# Fitting a minibinder to a cyanovirin-N domain protein

A tryptophan, with the largest ring system of any amino acid, sits on a short strand of the target, a cyanovirin-N domain-containing protein from Mortierellaceae. The site around it includes proline-containing loops and a helix bearing valines and aspartates. Its partner here is an 88-residue minibinder.

Target sequence: MKFTSITVAATAFVATTVSAAQPFSWGCSSPVRYYGAKDLNADIMQARTNWNNERTLFNGRSISFSARYLQLTCTANSDNASSVLQSDCWGAMSWLWNTVRADVMDAKGFVPRSCWVQNGSLYTKWDSK

Starting binder: NELEESFEVDEDVIEEAYKLLKAGDIEGFKKYLKENGFTDEDIDKTAKYASIELEESPDAEENVMNRIRFALAFRRAVRKDEEEKAKQ

All structures and binding outcomes below are computed predictions, with no affinity measurements behind them.

The starting binder relies mainly on helix 4. Its N63, N66 and R67 gather around target W26, while its F70, F74, A77 and V78 cover nonpolar surface. Binder R67, R75 and D81 form salt bridges with target D103, D106 and R33, respectively. Each step makes one or more replacements in the best binder so far, called the reference.

## Step 1: A73F

In terms of predicted binding, A73F makes the binder inferior to the reference. A73, on helix 4, only grazes target P31, and with phenylalanine there the binder has no reliable placement. A rigid aromatic ring may not fit beside the proline. Alanine stays.

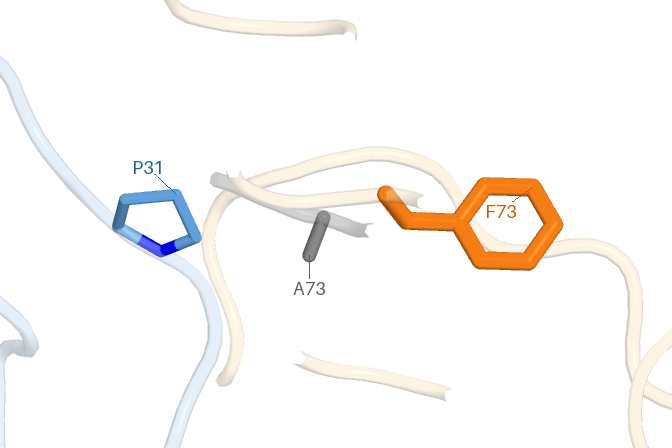
A73F is overlaid on the earlier pose near target P31, with the old side chain gray, the new one orange and the target blue. Throughout, dashed lines are the polar contacts of just the one model drawn; the description keeps to bonds found in a majority of the models.

## Step 2: A73Y and D81G

The computed effect of A73Y with D81G on binding is a reduction. The pair puts another ring beside target P31 and removes the helix 4 aspartate that pairs with target R33 and rests against F110. No dependable complex emerges. Crowding, the lost charge or glycine's tendency to loosen helices could each be responsible, and both replacements are dropped.

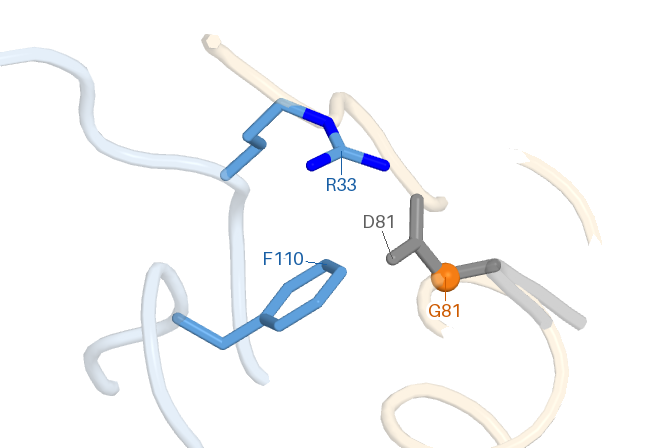
D81G is overlaid on the earlier pose beside target R33 and F110.

## Step 3: A71N and A73S

The A71N and A73S variant's predicted affinity is higher than that of the reference. On helix 4, A71 has no steady partner, whereas N71 brushes target D103. S73 keeps alanine's light contact with target P31.

The binder also shifts, forming salt bridges from its K45 to target D103 and its E84 to target R33. It gives up the contacts of N63 with target W26 and F74 with target F110, along with R67's hydrogen bond to the target T99 backbone. The new charge pairs may outweigh these losses, but neither replacement can be credited alone. Both enter the reference.

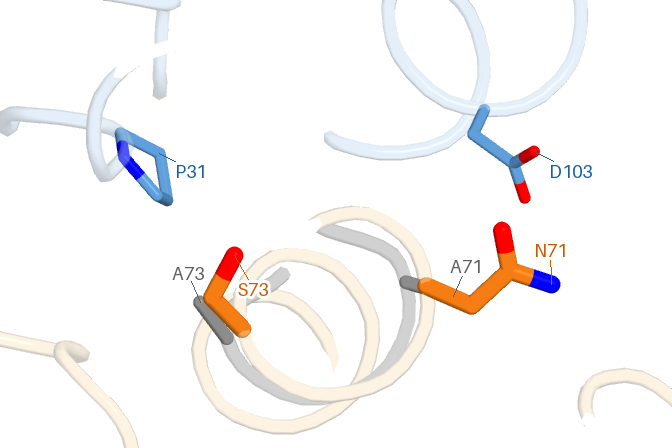
A71N and A73S are shown with target P31 and D103.

## Step 4: F74A

F74A is predicted to make the binder far inferior to the reference. F74 projects from helix 4 among target P31, V104 and P112, and with alanine the binding arrangement becomes uncertain. A methyl group presumably cannot fill the nonpolar space that the ring occupies. Phenylalanine stays.

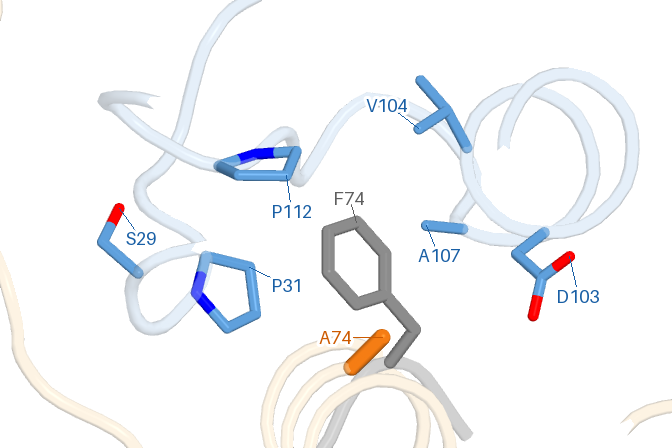
F74A is shown among target residues including P31, V104, A107 and P112.

## Step 5: R67E

The modelled effect of R67E on binding is a large reduction. In the reference, this helix 4 arginine lies against target W26, while the glutamate variant finds no settled position. Glutamate offers less chain to lay along the ring and may be repelled by nearby target D103. The replacement is discarded.

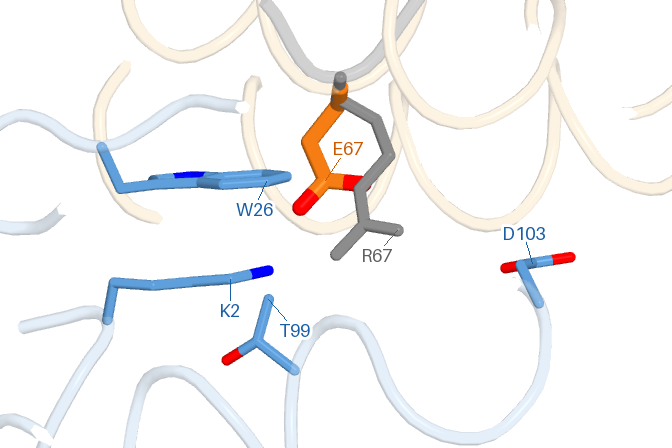
R67E is overlaid on the earlier pose near target W26, T99 and D103.

## Step 6: F70W

The F70W variant's expected affinity is lower than that of the reference. F70, on helix 4, meets target C28, V100, D103 and V104. Tryptophan keeps these partners, adds target W26, P112 and C115, and hydrogen-bonds to D103. Elsewhere, binder S6, R67 and S73 gain contacts, but K45 loses its salt bridge to target D103.

The contacts do not readily explain the decline, although the lost bridge or strain from the larger ring may contribute. A more extensive interface need not be a better one, and F70 stays.

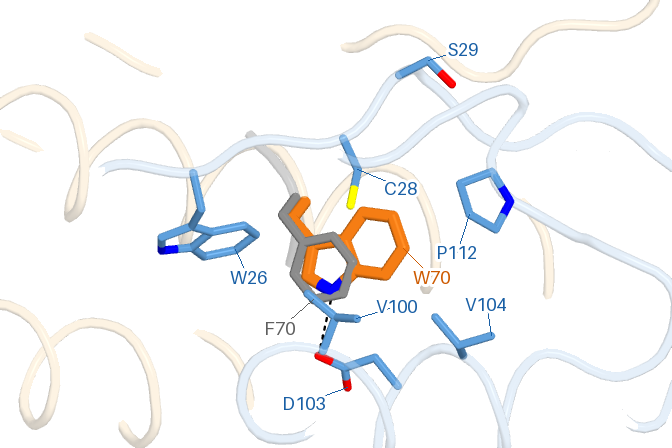
F70W is shown with target residues including W26, C28, V100, D103 and P112.

## Step 7: F74Q

In terms of computed binding, F74Q leaves the binder far inferior to the reference. Glutamine reaches farther than alanine, yet it too yields no trustworthy complex. Its polar amide is probably a poor substitute for a flat hydrophobic ring against target P31, V104 and P112. The reference is unchanged.

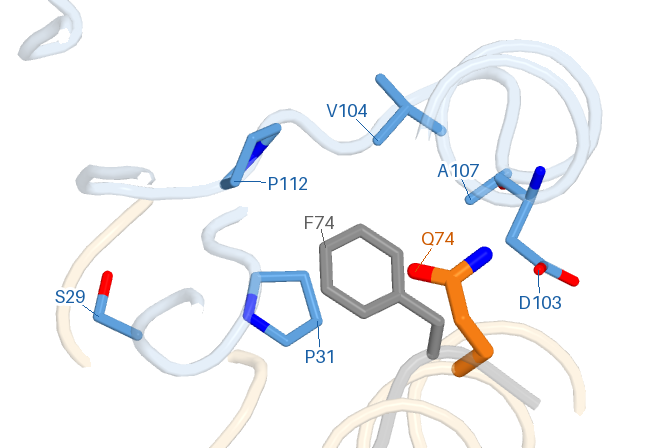
F74Q is overlaid on the earlier pose near target P31, V104, A107 and P112.

## Step 8: A77W

The predicted effect of A77W is a large loss of binding. A77, on helix 4, nestles against target P31 and F110, and with tryptophan the binder cannot be placed with any certainty. Where a methyl group already reaches the target, an indole likely holds the helix away. Alanine is retained.

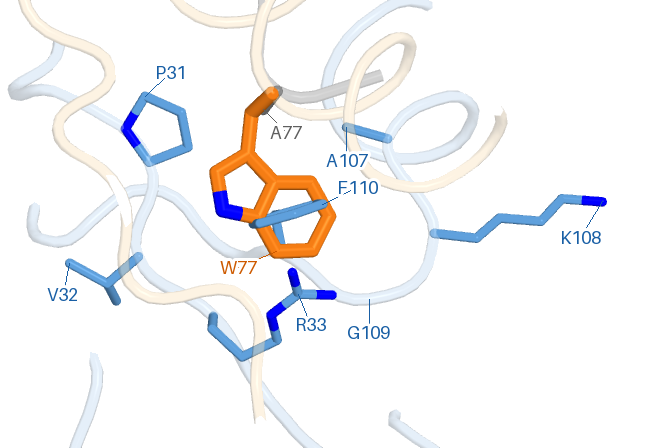
A77W is overlaid on the earlier pose near target P31, R33, A107 and F110.

## Step 9: F70Y and S73Q

With F70Y and S73Q, modelled affinity is about the same as that of the reference. Binder Y70 trades target V104 for W26 and hydrogen-bonds to the V100 backbone, while Q73 settles against target S30 and P31. Binder R67 regains its bond to target T99, and F74 adds target F110 and V111.

Position 73 thus seems to accept a longer side chain if it is flexible, though the two replacements could be offsetting each other. Neither is carried forward.

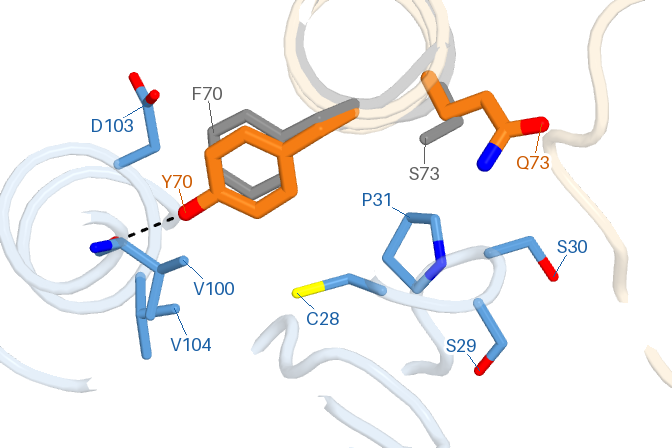
F70Y and S73Q are shown with target residues including C28, S30, P31 and V100.

## Step 10: R67W

R67W is expected to make the binder far inferior to the reference. Arginine's contact with target W26 gives way to an ill-defined complex. Two tryptophans can stack in principle, but a rigid, neutral ring apparently cannot replace this flexible cation. R67 stays.

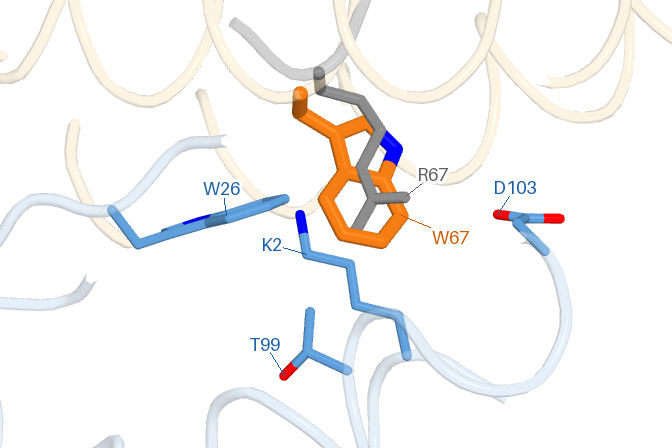
R67W is shown near target W26, T99 and D103.

## Step 11: R67F

The computed effect of R67F on binding, judged against the reference, is a large reduction. The smaller ring also leaves the binder without a convincing position by target W26, suggesting that tryptophan's bulk is not the whole problem. The replacement is dropped.

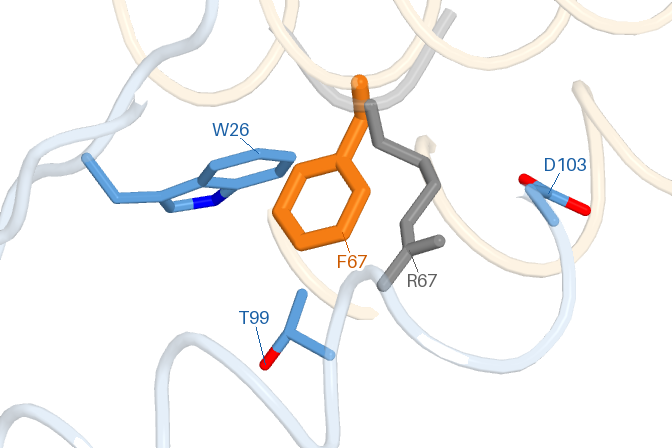
R67F is shown with target W26, T99 and D103.

## Step 12: R67T

The R67T variant's predicted affinity is far lower than that of the reference. Again, no clear binding arrangement emerges. Threonine is uncharged and probably too short to lie along target W26 as arginine does, and its branched side chain suits helices poorly. Arginine remains.

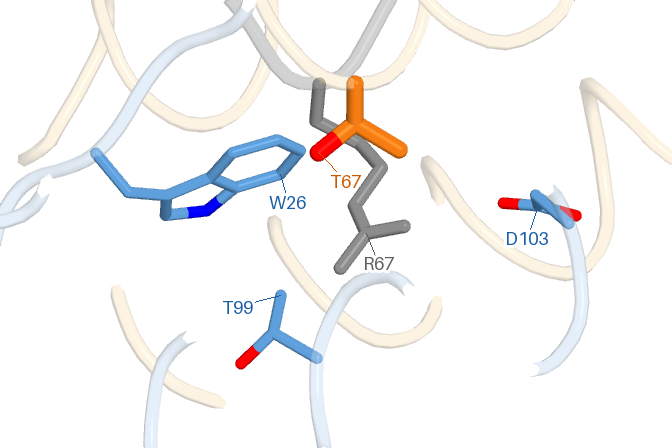
R67T is shown beside target W26, T99 and D103.

## Step 13: Y49R

In terms of modelled binding, Y49R makes the binder far superior to the reference. Y49, on helix 3, has no lasting contact with the target, whereas R49 forms a salt bridge with target D103. The binder shifts and restores the contacts of N63 with target W26, R67 with the target T99 backbone and F74 with target F110, although F74 leaves target V104.

A long, positive side chain suits this acidic stretch of the target helix, and an anchor from helix 3 may also seat helix 4 better. Y49R joins the reference.

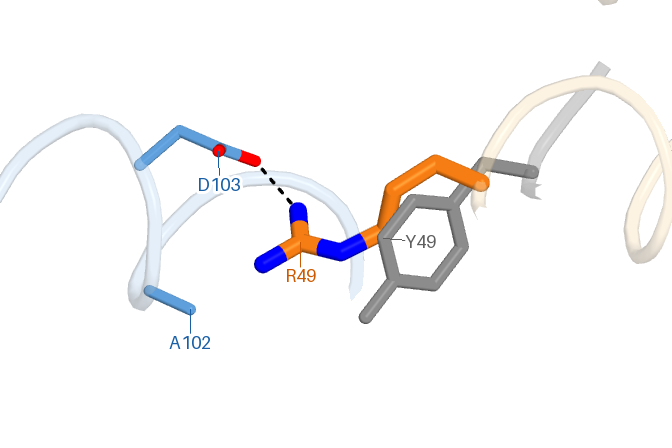
Y49R is shown with target A102 and D103.

## Step 14: L3E

The predicted effect of L3E on binding is an improvement. Position 3 lies in the binder's N-terminal loop, where neither leucine nor glutamate steadily touches the target. Elsewhere, binder V78 gains contact with target K108, and binder E84 loses its bridge to target R33. These changes offer no clear explanation for the gain. L3E is carried forward.

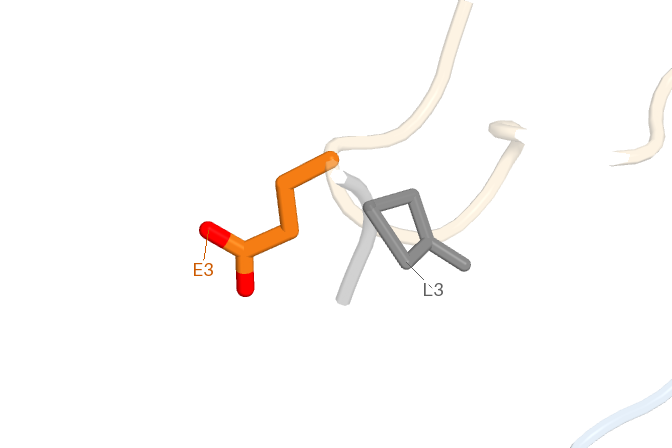
L3E is shown with the old binder overlaid on the new pose and no target residue close enough to draw.

## Step 15: R67Q

The R67Q variant's computed affinity is far lower than that of the reference. R67 now lies against target W26, hydrogen-bonds to the T99 backbone and pairs with D103. Glutamine keeps only the W26 contact, and binder N63 stops resting against that tryptophan. Touching the ring is evidently insufficient, which suggests that the position needs arginine's reach and charge together. R67 is kept.

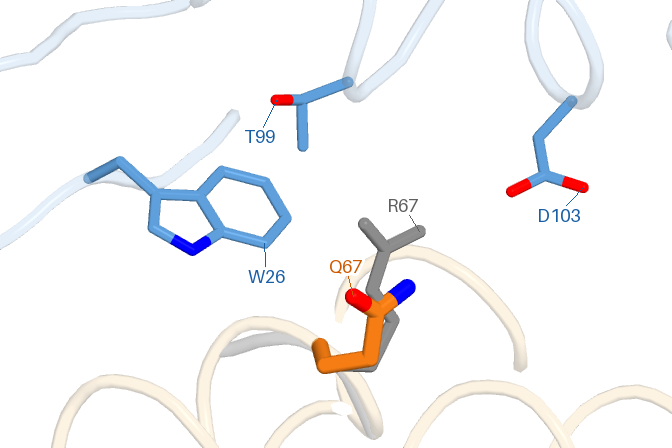
R67Q is shown with target W26, T99 and D103.

## Step 16: E53Y and S73A

Together, E53Y and S73A are predicted to make the binder far inferior to the reference. E53, on helix 3, lies against target W26 and hydrogen-bonds to it, whereas Y53 only skims target W26 and T99. Position 73 grazes target P31 as either residue.

The binder shifts, and its N63 loses both its packing and its backbone hydrogen bond with target W26, while its N66 moves from target G27 to W26. Disruption around the tryptophan is the likelier cause, but E53Y is not tested alone. Both replacements are discarded.

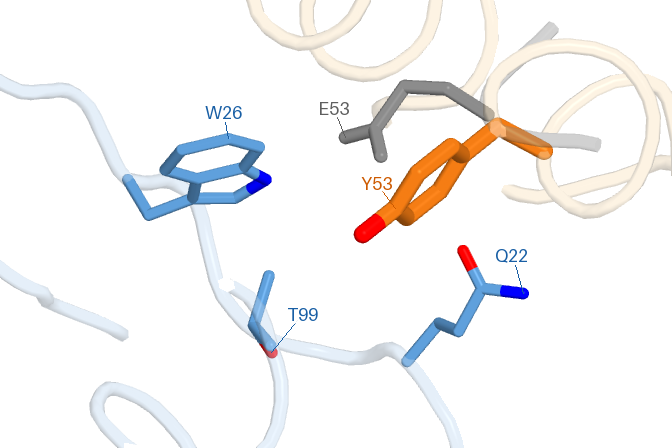
E53Y is shown with target Q22, W26 and T99.

## Step 17: E4D

The expected effect of E4D on binding is roughly neutral. E4, in the binder's N-terminal loop, forms a salt bridge with target R113, while the shorter aspartate finds no steady partner. A charge pair made from a flexible loop may contribute little. The reference keeps E4.

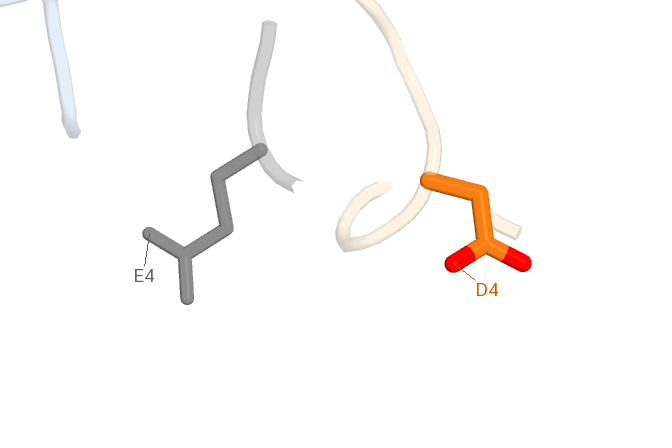
E4D is shown with the old binder overlaid on the new pose and no target residue near enough to draw.

## The resulting design

The best design is the one from step 14, which carries L3E, Y49R, A71N and A73S. Its predicted binding is far better than that of the starting binder, and its interface is modelled with confidence.

Final binder: NEEEESFEVDEDVIEEAYKLLKAGDIEGFKKYLKENGFTDEDIDKTAKRASIELEESPDAEENVMNRIRFNLSFRRAVRKDEEEKAKQ

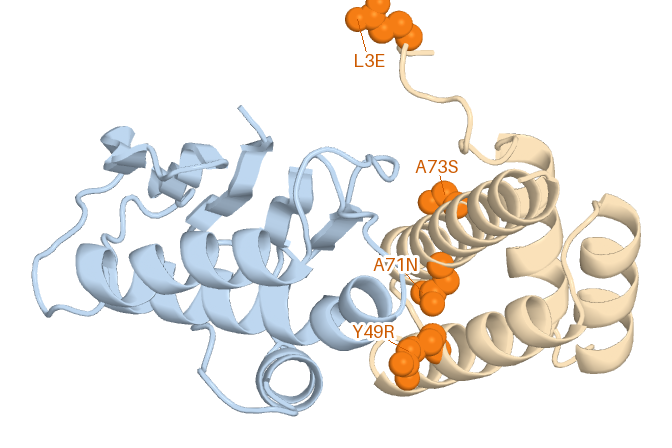
The final complex is shown with the target pale blue, the binder pale orange and the side chains that differ from the start as orange spheres.

## What this target wants from a binder

The predictions favor a helix that presents hydrophobic side chains of well-matched size. Binder F74 supplies a ring among target P31, F110 and P112, with a small A77 beside it. Binder F70 covers target C28, V100 and V104, and tyrosine is tolerated there, at least alongside Q73.

Around target W26, they favor a polar network from binder E53, N63, N66 and R67. Arginine at position 67 links target W26, T99 and D103, and every substitute tried fares far worse. Along the target's acidic helix, they favor positive charges and hydrogen-bond donors: binder R49 and N71 engage target D103, while binder K45 and R75 engage target D106. Serine at binder position 73 is favored together with N71, and glutamate at position 3 helps for reasons the contacts leave open.

The predictions argue against replacing binder R67, making position 74 small or polar, placing tryptophan at 70 or 77, or putting an aromatic ring at 73. They also suggest leaving the hydrogen bonds around target W26 undisturbed.